The target is a T9SS sorting signal type C domain-containing protein from an unclassified Flavobacterium, possibly just one domain of it.

Target: TNPVFNSNQVIIYKNPSNDFVINTGNAIMSIVKVFDIRGRLIQEKKAINANHTIINVGDTNEVLLVQITSQDGVVVTKKVIR

Starting nanobody: QVQLQESGGGLVQPGGSLRLSCAASGRIYRRRSVSWFRQAPGKEREFVAVAGSNDAENFYADSVQGRFTVSRDDAKNTVYLQMNSLKPEDTAVYYCAILGASYRYGDGNYWGQGTQVTVSS

Here is the predicted structure of the unmutated complex.
């Protein structure tokens, strides 16, 4: 099946190296953008073409907005606390 | 040309309620999350809430969790921010934004002009 890309299937957690690991289940992501609480773009990864990726955003005490775009152009935004 | 426009701001007493609207052009609205930010005098702009597109979840800054609710009316390309139990610290200019857009002739962030919310007795 070709499931619809939605927020419920996106899992983000930190690994022991303090990177964010993003897993989109059955969906393939193409781009991840990370914004800070001011709305500034602080990290971007393109051409992912996978259902998982690792993003290092450095040390921060603030909430981040992680925007994930599927290969079909569907966009999901998640709140992540460092 | 206006791409995003907020409305519904005003003066309200502490404990009161207010509903903001963010009207977007159809070009930038479709399948996009709409974010709310606010900026109080002398402070940096801060995140308030995200209205998710399609099945995406909505989420909120800790300072407004449980008091503010976002909703969408996709037929009108409009997002709402329902603000309840307002406090003087919620006084700010409220902005809606569509972040990280990729459109013909324009990648980037789209911001509204803002609407003033004042919570004061």
């Amino acid at each position: 099946t070709n499931p619809v890309f939605n927020s419920n299937q996106v899992i983000i957690y930190k690994n022991p190296s303090n990177d964010f690991v993003i897993n989109t289940g059955n969906a393939i992501m193409s781009i991840v953008k990370v914004f800070d609480i001011r709305g500034r773009l602080i990290q971007e990864k393109k051409a992912i073409n996978a259902n998982h990726t690792i993003i290092n955003v450095g040390d921060t005490n603030e909430v981040l907005l992680v925007q994930i775009t599927s290969q079909d152009g569907v966009v999901v935004t998640k709140k992540v606390i460092r | 040309q206006v791409q995003l426009q907020e409305s519904g701001g005003g003066l309200v007493q502490p404990g009161g309620s207010l509903r903001l609207s963010c009207a977007a052009s159809g070009r930038i609205y479709r399948r996009r999350s709409v974010s709310w930010f606010r900026q109080a005098p002398g402070k940096e702009r801060e995140f308030v809430a995200v209205a998710g597109s399609n099945d995406a979840e909505n989420f909120y800054a800790d300072s407004v969790q449980g008091r503010f609710t976002v909703s969408r009316d996709d037929a009108k390309n409009t997002v709402y921010l329902q603000m309840n139990s307002l406090k003087p610290e919620d006084t700010a200019v409220y902005y809606c934004a569509i972040l990280g857009a990729s459109y013909r002739y324009g990648d980037g962030n789209y911001w509204g002009q803002g609407t003033q919310v004042t919570v004061s007795s």

The site spans target strands carrying Lys33, Phe35, Leu65, Gln67 and Val74 through Lys79, the Ile37–Gly39 loop, and residues around Ser7. Numbering is sequential along each chain, not by antibody convention. Every structure and change in binding here is computed rather than measured. Each design edits the best so far, the incumbent, and is compared with it.

## Design 1: positions 57 and 100

If Glu57→His in CDR2 and Gly100→Lys in CDR3 go into the binder, is the complex more or less stable?

Prediction: Much less stable.

Glu57 grazes target Ser7 and Lys78, while the Gly100 backbone hydrogen-bonds to target Lys33. The variant has no reliable pose. A lysine beside Lys33 may bring repulsion, but either edit could be responsible.

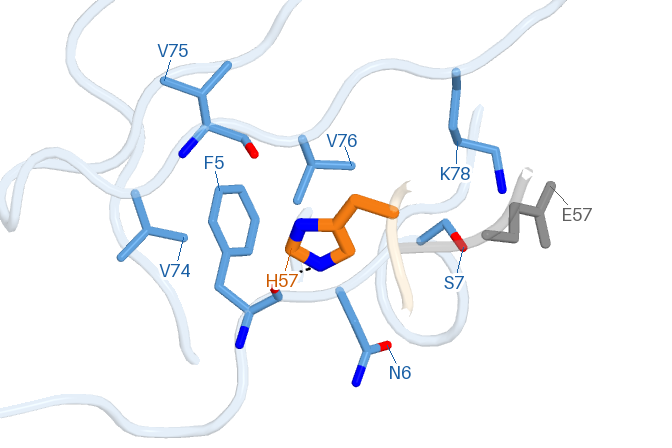
Glu57→His near target Ser7 and Lys78, with the old side chain gray, the new one orange and target residues blue. Here and below, any dashes link polar atoms that lie close in one sampled model; the text goes by what most predictions agree on, which may be fewer bonds.

## Design 2: positions 56 and 99

Do Ala56→Tyr in CDR2 and Leu99→Ile in CDR3 impair binding?

Prediction: Yes, severely.

Ala56 only brushes target Ser7. Leu99 rests against target Phe35, and its backbone hydrogen-bonds to target Gln67. No dependable complex emerges, perhaps because of tyrosine's bulk or isoleucine's branching near the backbone.

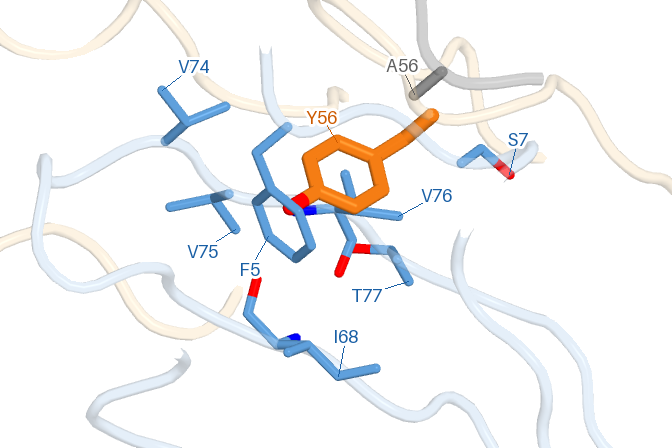
Ala56→Tyr overlaid on the incumbent's pose, near target Phe5, Ser7 and Val76.

## Design 3: position 99

Does Leu99→Phe hurt or help binding?

Prediction: It hurts greatly.

An aromatic ring might seem a natural partner for target Phe35, yet this edit alone leaves no credible pose. Shape, then, appears to matter here as well as hydrophobicity.

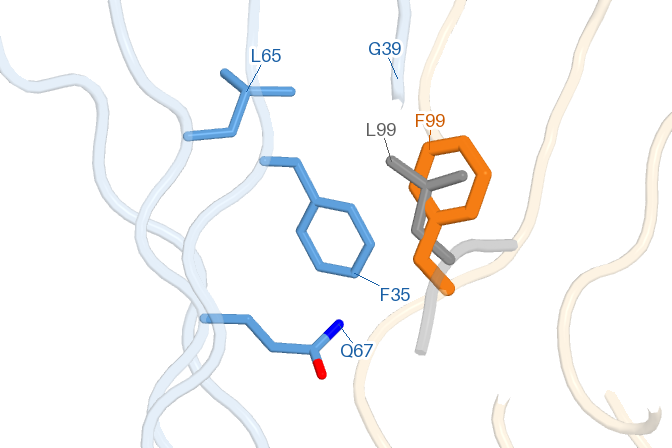
Leu99→Phe overlaid on the incumbent's pose, near target Phe35 and Gln67.

## Design 4: positions 31 and 32

Do Arg31→Glu and Arg32→Trp in CDR1 leave binding intact?

Prediction: No, they impair it badly.

Arg32 lies against target Val75, which Arg31 just reaches. With one charge reversed and the other replaced by a broad ring, the binder cannot be placed with confidence. The two effects cannot be separated.

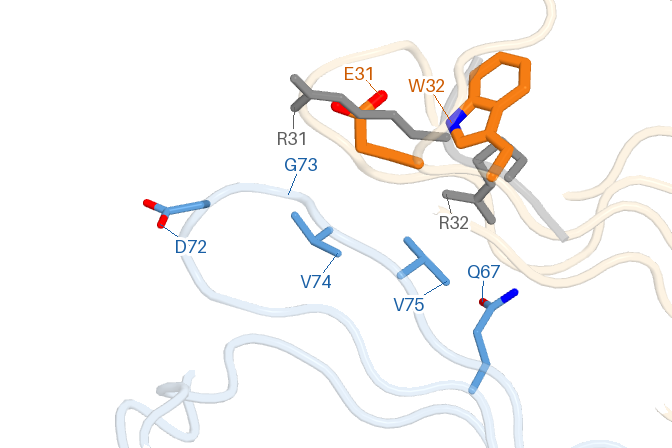
Arg31→Glu and Arg32→Trp near target Asp72, Val74 and Val75.

## Design 5: positions 33 and 53

With Ser33→Pro in CDR1 and Ser53→Leu in CDR2, is the complex more or less stable?

Prediction: Much more stable.

Ser33 hydrogen-bonds to target Thr77, and Ser53 to the backbone of target Val75. In their place, Pro33 packs against Val75 and Leu53 lightly touches Val74 and Val75. Binder Glu57 also gains packing on target Asn6 and a hydrogen bond to the Ser7 backbone.

Nonpolar side chains plausibly suit these valines, though neither edit can claim the gain alone. Both carry forward.

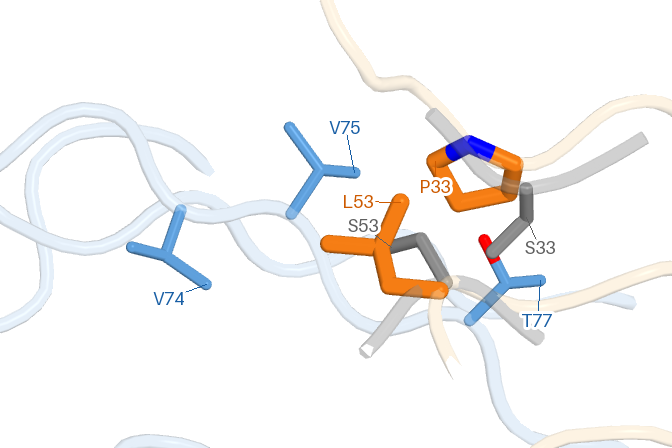
Ser33→Pro and Ser53→Leu beside target Val74, Val75 and Thr77.

## Design 6: positions 50 and 100

Do Val50→Tyr in CDR2 and Gly100→Tyr impair binding?

Prediction: Yes, drastically.

Val50 skims target Thr77, and Gly100 makes its backbone bond to target Lys33. With tyrosines at both positions there is no trustworthy pose, possibly because one or both rings lack room.

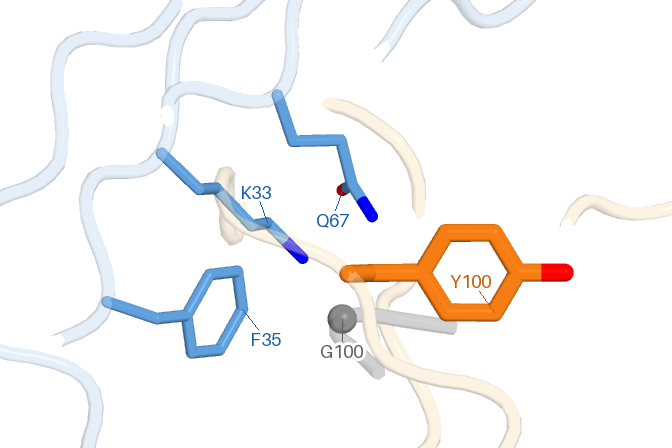
Gly100→Tyr overlaid on the incumbent's pose, near target Lys33, Phe35 and Gln67.

## Design 7: position 102

Does Ser102→Trp in CDR3 hurt or help binding?

Prediction: Neither.

Ser102 has marginal contact with target Lys33, and tryptophan finds no lasting partner. Binder Asp107 gains a salt bridge to Lys33, without a net benefit. The incumbent keeps serine.

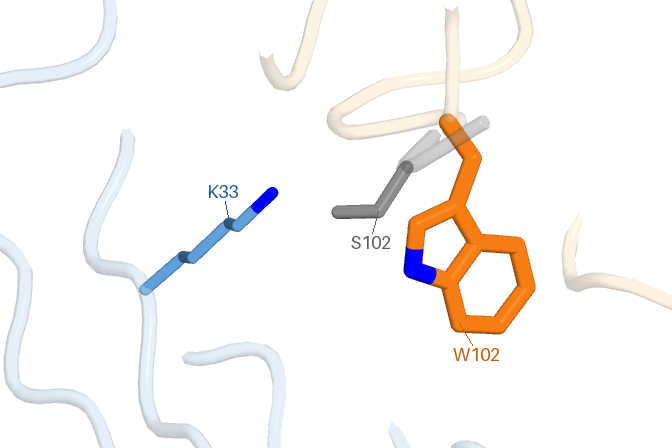
Ser102→Trp near target Lys33.

## Design 8: position 59

Does Phe59→Leu in CDR2 leave binding intact?

Prediction: Yes, and it improves it.

Phe59 packs against target Leu65, Thr77, Lys78 and Lys79, whereas leucine keeps only Thr77 and Lys78. A smaller, flexible hydrophobic side chain may sit more comfortably on this strand, but the contacts alone do not explain the gain. Leu59 joins the incumbent.

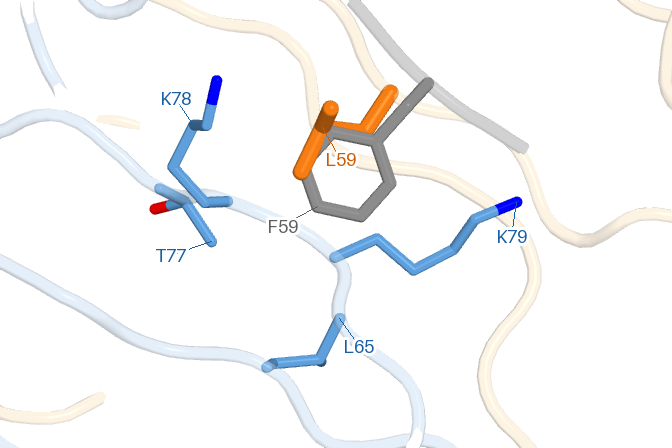
Phe59→Leu beside target Leu65, Thr77, Lys78 and Lys79.

## Design 9: positions 100 and 107

If CDR3 takes Gly100→Asp and Asp107→Leu, is the complex more or less stable?

Prediction: Less stable.

Asp100 packs on target Gln67 but lacks glycine's backbone bond to target Lys33. In this incumbent, Asp107 forms salt bridges with target Lys33 and Lys46, despite the like charge of target Glu44 nearby; Leu107 makes no sustained contact. Binder Asn109 also loses its hydrogen bond to the target Gly39 backbone. These polar losses probably outweigh the new packing.

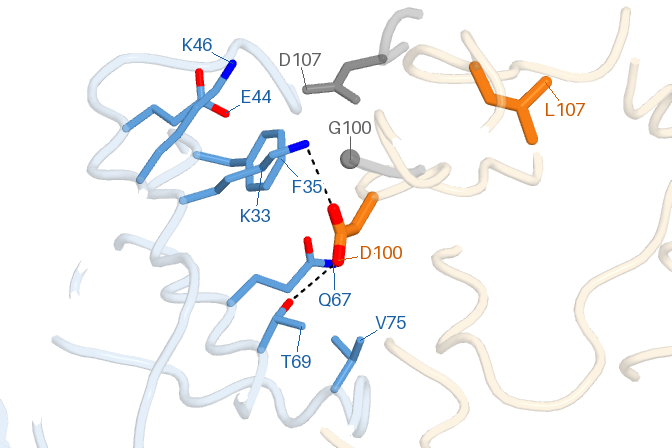
Gly100→Asp and Asp107→Leu near target Lys33, Glu44, Lys46 and Gln67.

## Design 10: positions 33 and 99

Do Pro33→Trp and Leu99→Asn impair binding?

Prediction: Yes, heavily.

Pro33 covers target Val75 and Leu99 meets target Phe35. One hydrophobic contact now has to accommodate a much larger residue and the other a polar one. Either could explain why no convincing pose remains.

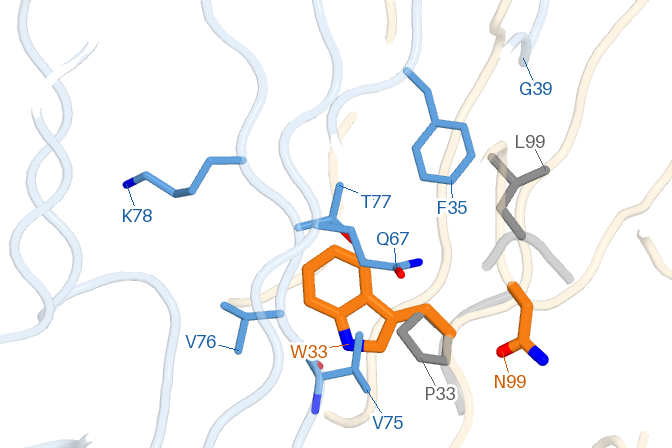
Pro33→Trp and Leu99→Asn overlaid on the incumbent's pose, near target Phe35, Gln67 and Val75.

## Design 11: position 103

Does Tyr103→Ile in CDR3 hurt or help binding?

Prediction: Neither.

Tyrosine and isoleucine both lack persistent contact with the target, which probably explains the indifference. Tyr103 stays.

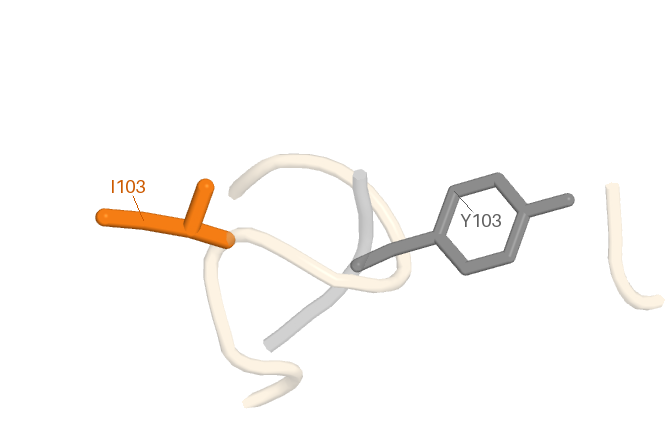
Tyr103→Ile, with no target residue close enough to draw.

## Design 12: positions 59 and 107

Do Leu59→Gln and Asp107→Trp leave binding intact?

Prediction: No, they impair it greatly.

Leu59 packs on target Thr77 and Lys78; glutamine shifts to Lys78 and Lys79, while binder Val50 picks up Thr77. Trp107 leans on target Lys33 but cannot replace aspartate's salt bridges to Lys33 and Lys46. Lost charge pairing may contribute, as in design 9, and so may the added polarity at 59.

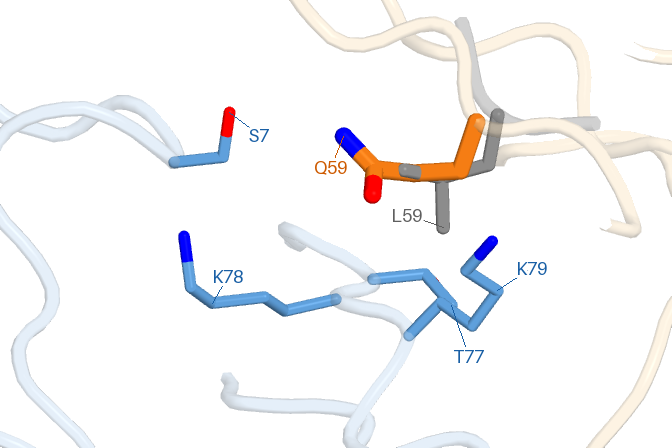
Leu59→Gln near target Thr77, Lys78 and Lys79.

## Design 13: position 56

With Ala56→Pro, is the complex more or less stable?

Prediction: About equally stable.

Proline, like alanine, only grazes target Ser7. The loop seems to tolerate its more restricted backbone, but the incumbent is unchanged.

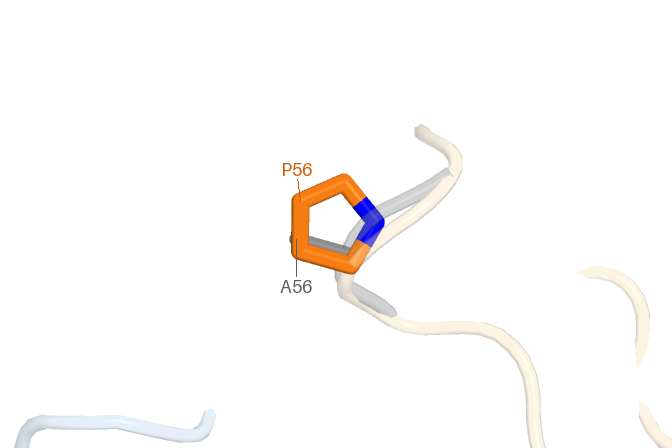
Ala56→Pro, with no target residue near enough to show.

## Design 14: positions 99 and 100

Do Leu99→Ile and Gly100→Trp impair binding?

Prediction: Yes, severely.

The original pair contacts target Phe35, Gln67 and Lys33, partly through backbone hydrogen bonds. The variant finds no reliable pose. Branching or bulk may disturb that close approach, though neither edit is tested alone.

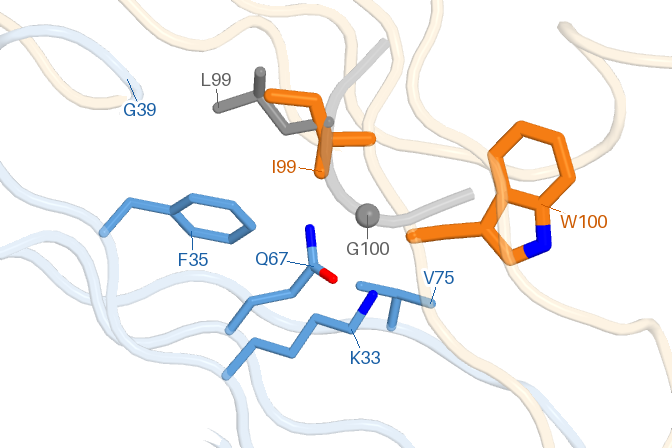
Leu99→Ile and Gly100→Trp near target Lys33, Phe35 and Gln67.

## Design 15: position 99

Does Leu99→Tyr hurt or help binding?

Prediction: It hurts greatly.

As with phenylalanine, a single edit leaves no credible complex. The space by target Phe35 and Gln67 appears to fit leucine better than an aromatic ring.

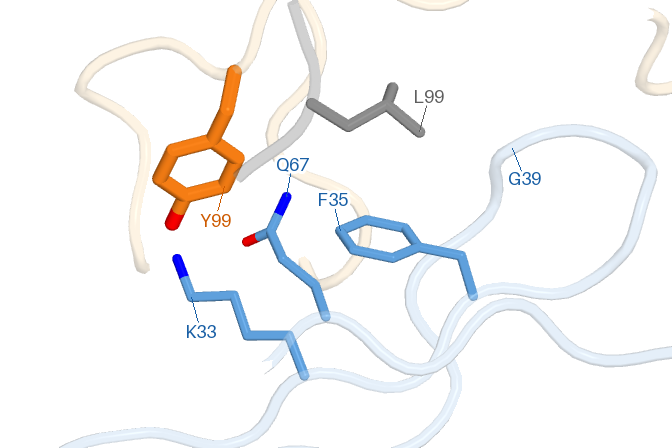
Leu99→Tyr overlaid on the incumbent's pose, near target Lys33, Phe35 and Gln67.

## Design 16: positions 56 and 57

Do Ala56→Pro and Glu57→Asp leave binding intact?

Prediction: Yes, and they improve it.

Pro56 brushes target Asn8 as well as Ser7. Asp57 gives up glutamate's packing on Ser7 but keeps the packing on target Asn6 and the hydrogen bonds to Ser7's side chain and backbone. Binder Leu59 also reaches target Lys79.

Proline alone changed little in design 13, which points to aspartate or the combination. A shorter acid may make the same bonds with less flexibility to lose. Both edits are kept.

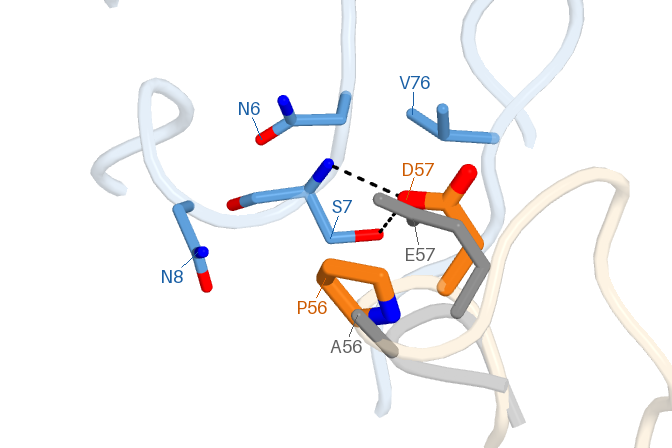
Ala56→Pro and Glu57→Asp beside target Asn6, Ser7 and Asn8.

## What the target asks of a binder

The best design overall combines Ser33→Pro, Ser53→Leu, Ala56→Pro, Glu57→Asp and Phe59→Leu. Its modelled interface is confident, and its predicted binding is far better than the starting nanobody's.

Final sequence: QVQLQESGGGLVQPGGSLRLSCAASGRIYRRRPVSWFRQAPGKEREFVAVAGLNDPDNLYADSVQGRFTVSRDDAKNTVYLQMNSLKPEDTAVYYCAILGASYRYGDGNYWGQGTQVTVSS

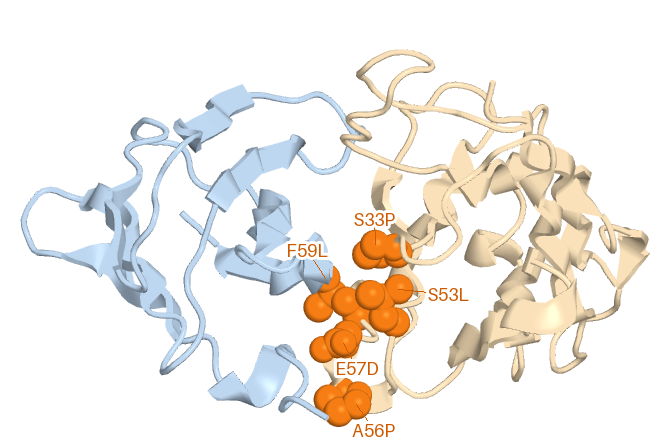
The final complex, with the target pale blue, the binder pale orange and side chains that differ from the start as orange spheres.

The predictions favor modest-sized nonpolar side chains along the target's strands: Pro33, accompanied by Leu53, at Val75; Leu59 along Thr77 to Lys79; and Leu99 against Phe35. They favor a short acid at binder position 57 for target Ser7, and keeping Gly100 with its backbone bond to target Lys33. Asp107 also seems worth keeping, although it was only replaced alongside other edits and its salt bridges are not seen in the final interface.

The framework supplies contacts that no edit tests. Binder Phe37, Glu44, Arg45 and Phe47 hold the target's Ile37–Gly39 loop, with Glu44 pairing with Arg38, while binder Tyr60 and Asp62 engage target Lys79.

The clearest thing to avoid is an aromatic at 99. Every design that replaces Leu99 or Gly100 is predicted to bind worse, as are the paired edits that put large rings at 32, 33, 50 or 56. The edits tried at 102 and 103 offer no predicted gain.